The target was the 26S proteasome non-ATPase regulatory subunit 9-like protein from Protostomia.

Target sequence: MPWTPGKTKMAAAMESKTKIQEVKELMAKKDGIESEIKELSDLLQSQGGVGMDGPLIDEELYPRSDIDIYSVRHARHRIICLQNDHKELMKEIEEGLYQVHAAAKGEHAESMEIEPVCPGRVTTFAYVDLVDEGSPAQAAGLEKCDELVEFGSVTAQNFVNLQNIATIVQHSVGKPIKITVLRKEEMVKLTLTPNTWSGRGFLGCKIVPGEKVSMPER

Starting nanobody, numbered sequentially along the chain: DVQLVESGGGSVQAGGSLRLSCAASGKTFEINVMGWFRQAPGKEREGVAAGYTGGDSTYYADSVKGRFTVSLDNAENTVYLQMNSLKPEDTALYYCAAASDLYVRPLDPGDYDYWGQGTQVTVSS

Co-folded model of the target and the binder:
């Protein structure tokens, strides 16, 4: 039979190339994340150097007129989530490089561009800052950095503050609430049943409003 | 910032009643939970009663259930504590507190962002 040993060597070479290609794809994603963080950081710099922590309200509790507050809050939120993605991605790259070095001689990592994902037309109004283990939110499949699109009857069109969510949650204890989130540019539909549990609140997640500047009620 | 001002404290004989009030001002639209706490001399601050501004949920320490009632008037940005059947053990400095987060244990003082100066309640036998 004329070809048995050659096919075995070819299969091994293809597996090695697949591992290298996988690491290169991860590094391309890393470079894309870093580029987007830089663009958003430049945006924050162009907004009076406000950065990640500068105030958005003047001393008289009015919105600052020298910055685009919506753009600043959006950029801050996006940077935080990109930084978290970057940390997870760096762990994956480190593991892949270790495996390549363990299986073969040296590996050369190259920078690659990540193709941007087209934005949807949905409008978000809040995001999930954390999810406690064992919580109703975790059981529903909510994850850190999920952006709320719908929370029961609440959407960006009628969201004013966290009381809108609090009211729905309190009237729905033990009952399912339909939630839609934007996660890594994809719409995810979830069902969450608020309930008492061993931790904080009825959800066990921290929800942060989507960068609205609040003014005193008359 | 949110400012909280308590009133209604005083001295009363055991079995009597008092009504505490706490008026909130400032960024009151950010408040989602309001509560009453108390601290007797030499003791740690403890939760007494609390309520959510966005609904009807209320919470009480076991020692005050059935005797105290917390209520909120969102139109006046005011929380009340009706204290009935008062006991000498209820003697303490009573604090109003508010939290802007939904991620709160209502009777845990560590979860509250804003605090009043307190009002003294003294119950004599």
């Amino acid at each position: 039979m004329p070809w048995t040993p050659g096919k075995t060597k070819m299969a091994a070479a293809m597996e090695s190339k697949t591992k290298i290609q996988e690491v290169k794809e991860l590094m391309a994603k890393k470079d894309g994340i870093e580029s987007e963080i830089k663009e958003l950081s430049d945006l924050l710099q162009s907004q009076g150097g406000v950065g990640m922590d500068g105030p958005l309200i003047d001393e008289e509790l009015y919105p600052r007129s020298d910055i685009d507050i919506y753009s600043v809050r959006h950029a801050r939120h996006r940077i935080i989530c990109l930084q978290n993605d970057h940390k997870e991605l760096m762990k994956e790259i480190e593991e892949g490089l270790y495996q390549v070095h363990a299986a073969a001689k040296g590996e050369h990592a190259e920078s690659m561009e990540i193709e941007p994902v087209c934005p949807g037309r949905v409008t978000t109004f809040a995001y999930v800052d954390l999810v406690d283990e064992g919580s109703p939110a975790q059981a529903a499949g909510l994850e850190k950095c999920d952006e709320l699109v719908e929370f029961g009857s609440v959407t960006a069109q009628n969201f004013v503050n966290l009381q809108n969510i609090a009211t729905i949650v309190q009237h729905s204890v033990g009952k399912p609430i339909k939630i839609t989130v934007l996660r890594k540019e994809e719409m995810v539909k979830l069902t969450l049943t608020p309930n008492t549990w061993s931790g904080r609140g009825f959800l066990g997640c921290k929800i942060v409003p989507g960068e609205k500047v609040s003014m005193p009620e008359r | 910032d949110v400012q909280l001002v308590e009133s209604g404290g005083g001295s009363v004989q055991a079995g009597g009643s008092l009504r505490l009030s706490c008026a909130a001002s400032g960024k009151t639209f950010e408040i989602n939970v309001m509560g009453w706490f108390r601290q007797a001399p030499g003791k740690e601050r403890e939760g007494v009663a609390a309520g959510y501004t966005g609904g009807d949920s209320t919470y009480y320490a076991d020692s005050v259930k059935g005797r105290f009632t917390v209520s909120l008037d969102n139109a006046e940005n005011t929380v009340y504590l009706q204290m009935n059947s008062l006991k000498p053990e209820d003697t303490a400095l009573y604090y109003c507190a508010a939290a802007s987060d939904l991620y709160v244990r209502p009777l845990d003082p560590g979860d509250y962002d804003y605090w009043g100066q307190g009002t003294q309640v003294t119950v004599s036998s």

All structures and outcomes here were computed rather than measured, with each effect judged by comparing predicted interfaces.

Mutating the binder's tyrosine 103 to histidine, in CDR3, was predicted to be very harmful to binding. Tyr103 had lain against the target's Leu130, Asp132, Arg200, Gly204, Cys205 and Lys206 and hydrogen-bonded to Asp132. With histidine, no reliable complex emerged. The smaller, more polar ring probably could neither cover that surface nor reach Asp132 as the tyrosine had.

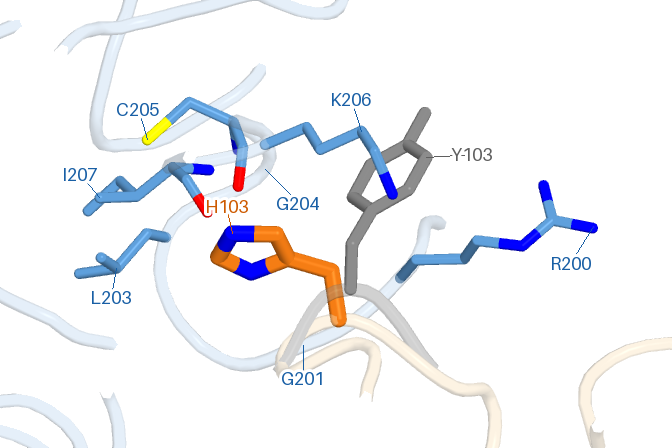
Tyrosine 103 (gray) to histidine (orange), overlaid on the baseline pose, with target residues in blue, including Arg200, Gly204, Cys205 and Lys206. In every panel, a dashed line is a polar contact in that particular model; the description keeps to bonds found in a majority of the models.

Relative to the baseline, still the starting design, leucine 102 to methionine in CDR3 seemed to strongly disfavor the modelled complex. Leu102 had rested on the target's helical residues Leu162, Ile165 and Ala166, whereas the variant could not be placed with confidence. Methionine is also hydrophobic, so this patch may have needed leucine's compact, branched shape.

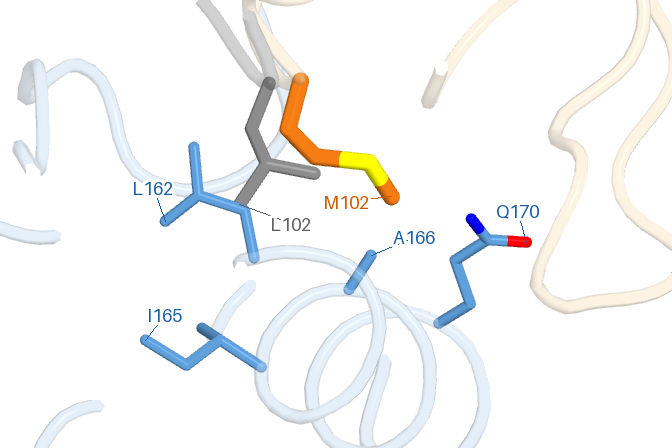
Leucine 102 to methionine, overlaid on the baseline pose beside target Leu162, Ile165, Ala166 and Gln170.

The next mutation was arginine 105 to proline in CDR3, and the binder's predicted hold became far looser. Arg105 had hydrogen-bonded to the backbone of target Ser198 and leaned on target Arg200. The variant had no dependable pose. Proline both removes the long side chain and restricts the backbone, and this variant alone could not separate those effects.

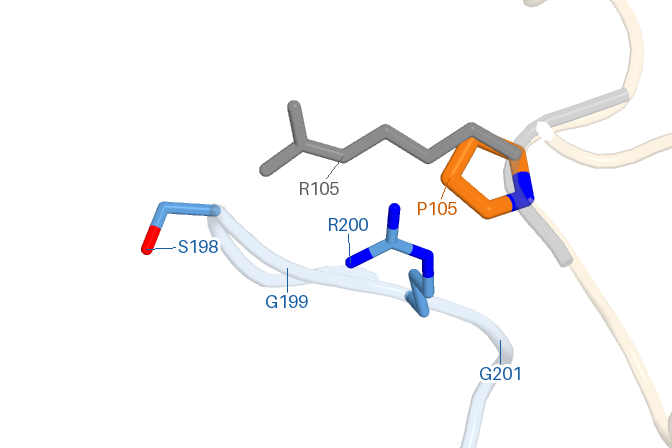
Arginine 105 to proline, overlaid on the baseline pose beside target Ser198, Gly199, Arg200 and Gly201.

Glycine 54 to alanine, in CDR2, probably made a better binder, going by the prediction. Gly54 had only grazed the target's Thr167 and Gln170, while alanine settled against both and against Ala166. The added methyl group appeared to fill a small gap beside the target helix. Although the binder's Asp101 stopped packing against target Lys206, this variant became the baseline.

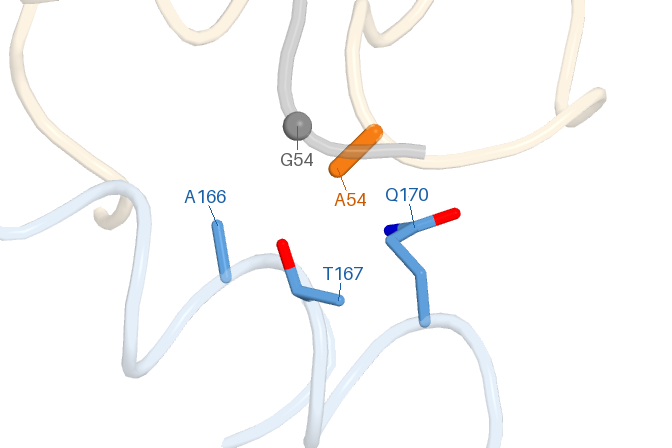
Glycine 54 to alanine, with target Ala166, Thr167 and Gln170.

For predicted binding, aspartate 111 to threonine in CDR3 was severely damaging. Asp111 had sat against the target's Arg200 and formed a salt bridge with it. Neutral threonine cannot supply that charge pairing, which may be why no convincing complex was found.

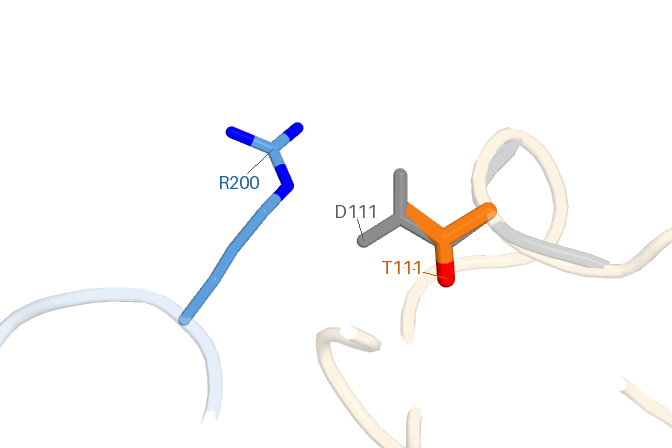
Aspartate 111 to threonine, overlaid on the baseline pose beside target Arg200.

Compared with the baseline, aspartate 56 to proline in CDR2 appeared to favor complex formation in the model. Asp56 had made no consistent contact, but proline rested against target Gln170. Nearby, the backbone of the binder's Ser57 gained a hydrogen bond to Gln170, and the binder's Tyr59 met target Phe202. Proline may have steadied the loop in a shape that suited this surface. It was carried forward with Ala54.

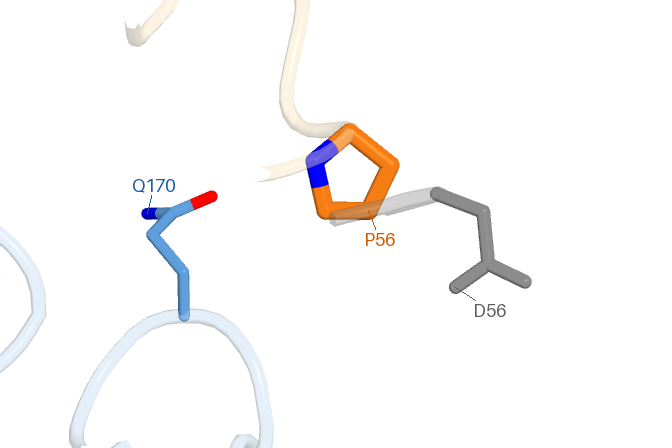
Aspartate 56 to proline, with target Gln170.

Changing the binder's alanine 54 to leucine loosened its predicted hold. In the baseline, Ala54 had fitted against the target's Ala166 and Thr167. Leucine met target Gln163 instead, and the binder shifted position. Taken with the glycine result, this suggested room for a methyl group but not for a bulky branch, and alanine stayed.

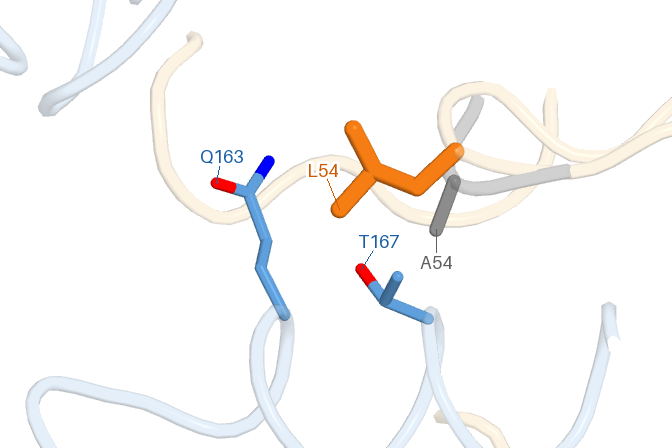
Alanine 54 to leucine, with the baseline binder overlaid on the new pose beside target Gln163 and Thr167.

Aspartate 111 to proline, in CDR3, gave what was expected to be a much worse binder. No trustworthy pose remained. Like threonine, proline lacked the charge to pair with target Arg200, and it may also have distorted the loop.

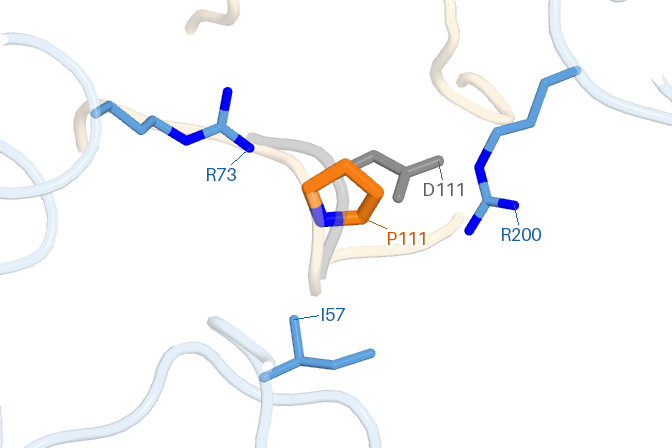
Aspartate 111 to proline, overlaid on the baseline pose with target Ile57, Arg73 and Arg200.

At the same position, aspartate 111 to glutamate was highly detrimental to computed binding. Glutamate kept the negative charge and added only a methylene group, yet the binder's placement again became uncertain. Charge alone therefore seemed insufficient. The salt bridge to target Arg200, or the loop shape supporting it, probably depended on aspartate's shorter reach.

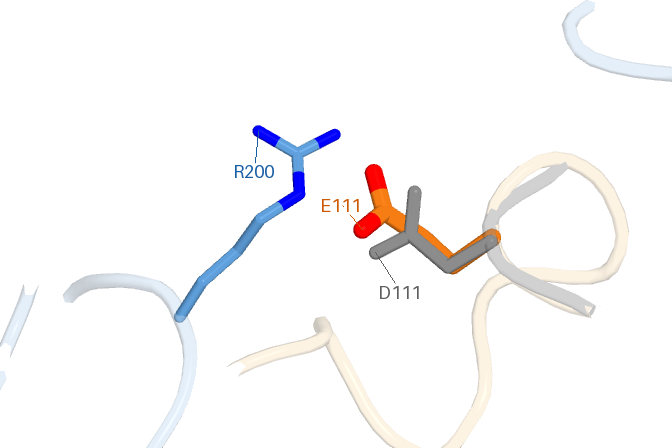
Aspartate 111 to glutamate, overlaid on the baseline pose beside target Arg200.

Against the baseline, asparagine 32 to leucine in CDR1 seemed to promote the predicted complex. In the starting design, Asn32 had contacted target Leu162 and hydrogen-bonded to the backbone of target Gln163, but by this stage it only brushed those residues and Ala166. Leucine packed against both Leu162 and Gln163. A nonpolar side chain plausibly suited Leu162 better than an amide that had lost its hydrogen bond to the target. Leu32 joined Ala54 and Pro56 in the baseline.

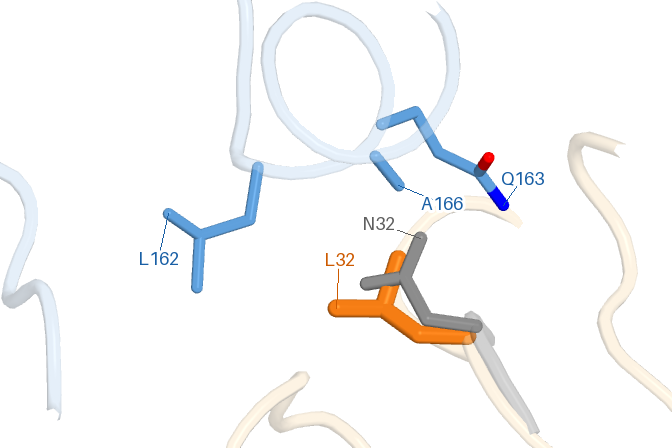
Asparagine 32 to leucine, with target Leu162, Gln163 and Ala166.

With tyrosine 52 to glutamine in CDR2, the modelled hold was neither clearly tighter nor looser. Tyr52 had touched the target's Gln170 and Phe202, and glutamine kept only the Gln170 contact. The ring's contact with Phe202 thus appeared dispensable, though the baseline retained tyrosine.

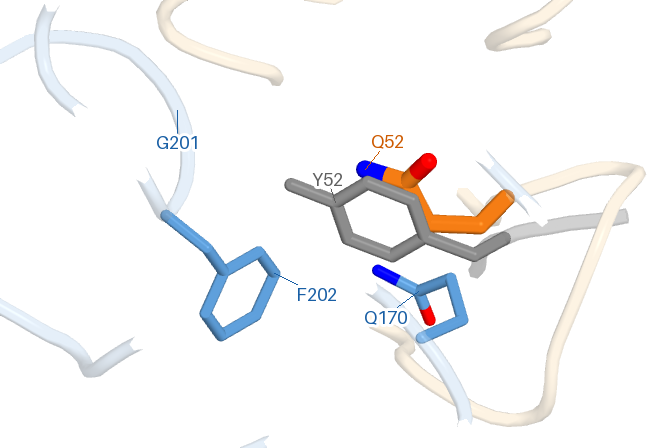
Tyrosine 52 to glutamine, with target Gln170, Gly201 and Phe202.

Valine 104 to phenylalanine, in CDR3, was harmful to predicted binding. Both residues made the same backbone-to-backbone hydrogen bond with target Gly201, so the contacts did not explain the decline. One possibility was that small, beta-branched valine supported the local loop shape better than a large ring did.

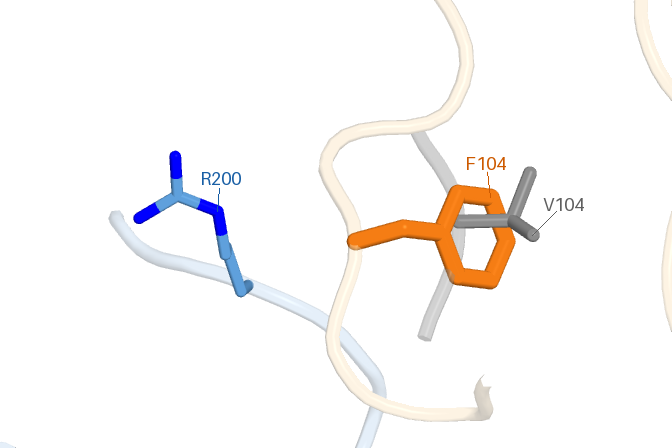
Valine 104 to phenylalanine, with target Arg200.

Relative to the same baseline, valine 104 to lysine appeared to weigh heavily against complex formation in the prediction. Where valine had held its backbone against target Gly201, lysine yielded no credible pose. A positive charge near target Arg200 may have added to the cost of replacing a compact side chain with a longer one. Valine was kept.

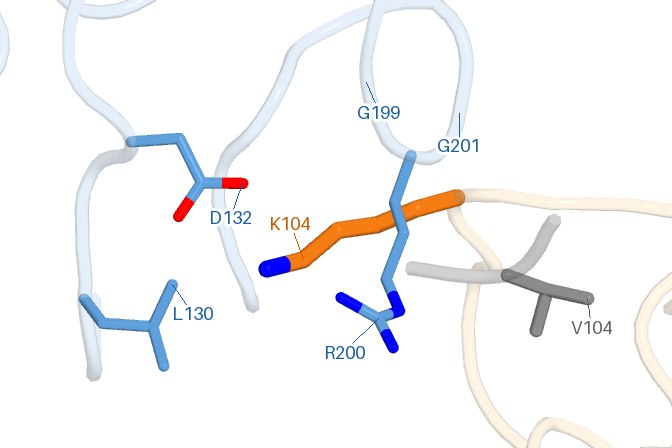
Valine 104 to lysine, overlaid on the baseline pose with target Leu130, Asp132, Gly199, Arg200 and Gly201.

Tyrosine 52 to phenylalanine, in CDR2, was probably a neutral change for modelled binding. Phenylalanine lay against the target's Gln170 and Phe202 as tyrosine had, suggesting that the hydroxyl group contributed little. The mutation was not adopted.

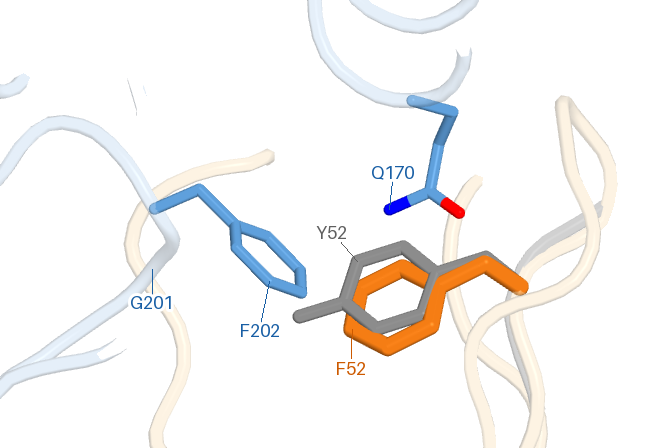
Tyrosine 52 to phenylalanine, with target Gln170, Gly201 and Phe202.

For predicted binding, arginine 105 to glutamine in CDR3 was essentially inconsequential, and the baseline stood. Arg105 had hydrogen-bonded to the backbone of target Ser198 and lain along target Gly199 and Arg200, close to the latter's positive charge. Glutamine only skimmed these residues, so relief of repulsion may have offset the lost contacts. This tolerance suggested that proline's earlier failure here owed more to its backbone constraint than to the loss of arginine.

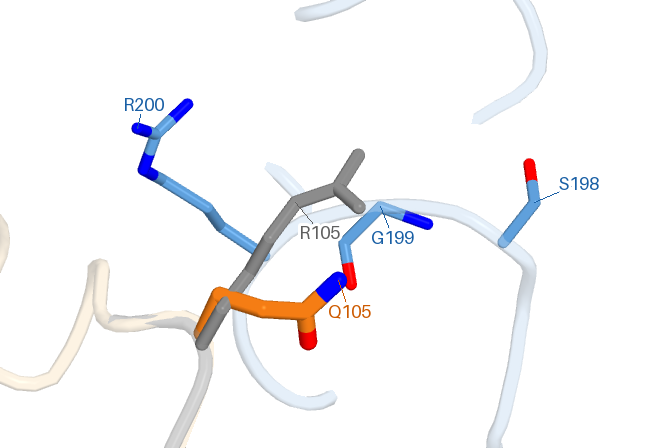
Arginine 105 to glutamine, with target Ser198, Gly199 and Arg200.

The best design combined asparagine 32 to leucine, glycine 54 to alanine and aspartate 56 to proline. It was predicted to be a far better binder than the starting nanobody, and its interface was modelled with confidence.

Final sequence: DVQLVESGGGSVQAGGSLRLSCAASGKTFEILVMGWFRQAPGKEREGVAAGYTAGPSTYYADSVKGRFTVSLDNAENTVYLQMNSLKPEDTALYYCAAASDLYVRPLDPGDYDYWGQGTQVTVSS

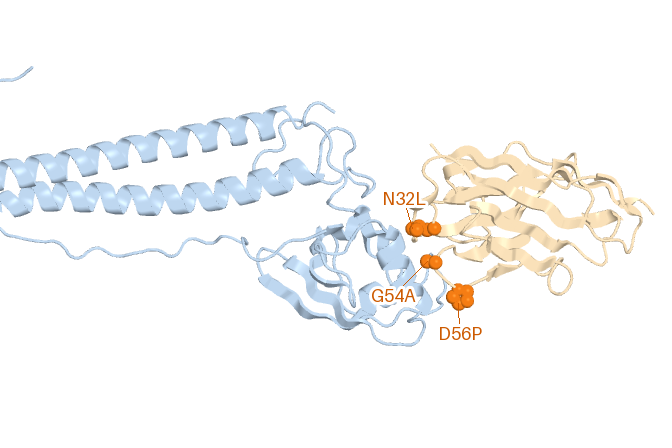
The whole final complex, with the target in pale blue, the binder in pale orange and the side chains of Leu32, Ala54 and Pro56 as orange spheres.

Overall, the predictions favored a binder that preserved its CDR3 core. That meant a branched hydrophobic Leu102 on target Ile165 and Ala166, and an aromatic Tyr103 spread over the target's strands and loops with a hydrogen bond to Asp132. It also meant a compact Val104 with its backbone paired to target Gly201, and a short, acidic Asp111 opposite target Arg200. Even conservative replacements fared very badly at positions 102 and 111.

The predicted gains lay in CDR1 and CDR2, facing the target's helical stretch from Leu162 to Gln170: a nonpolar leucine at 32, a small alanine at 54 and a rigid proline at 56. The proline may have acted through loop shape, since its own contact was not evident in the final complex while the binder's Ser57 still bonded to target Gln170. Binder position 52 accepted glutamine or phenylalanine and position 105 accepted glutamine, all without clear benefit. The predictions argued against bulk at 54, large or positively charged side chains at 104, proline at 105, and trading away Leu102, Tyr103 or Asp111.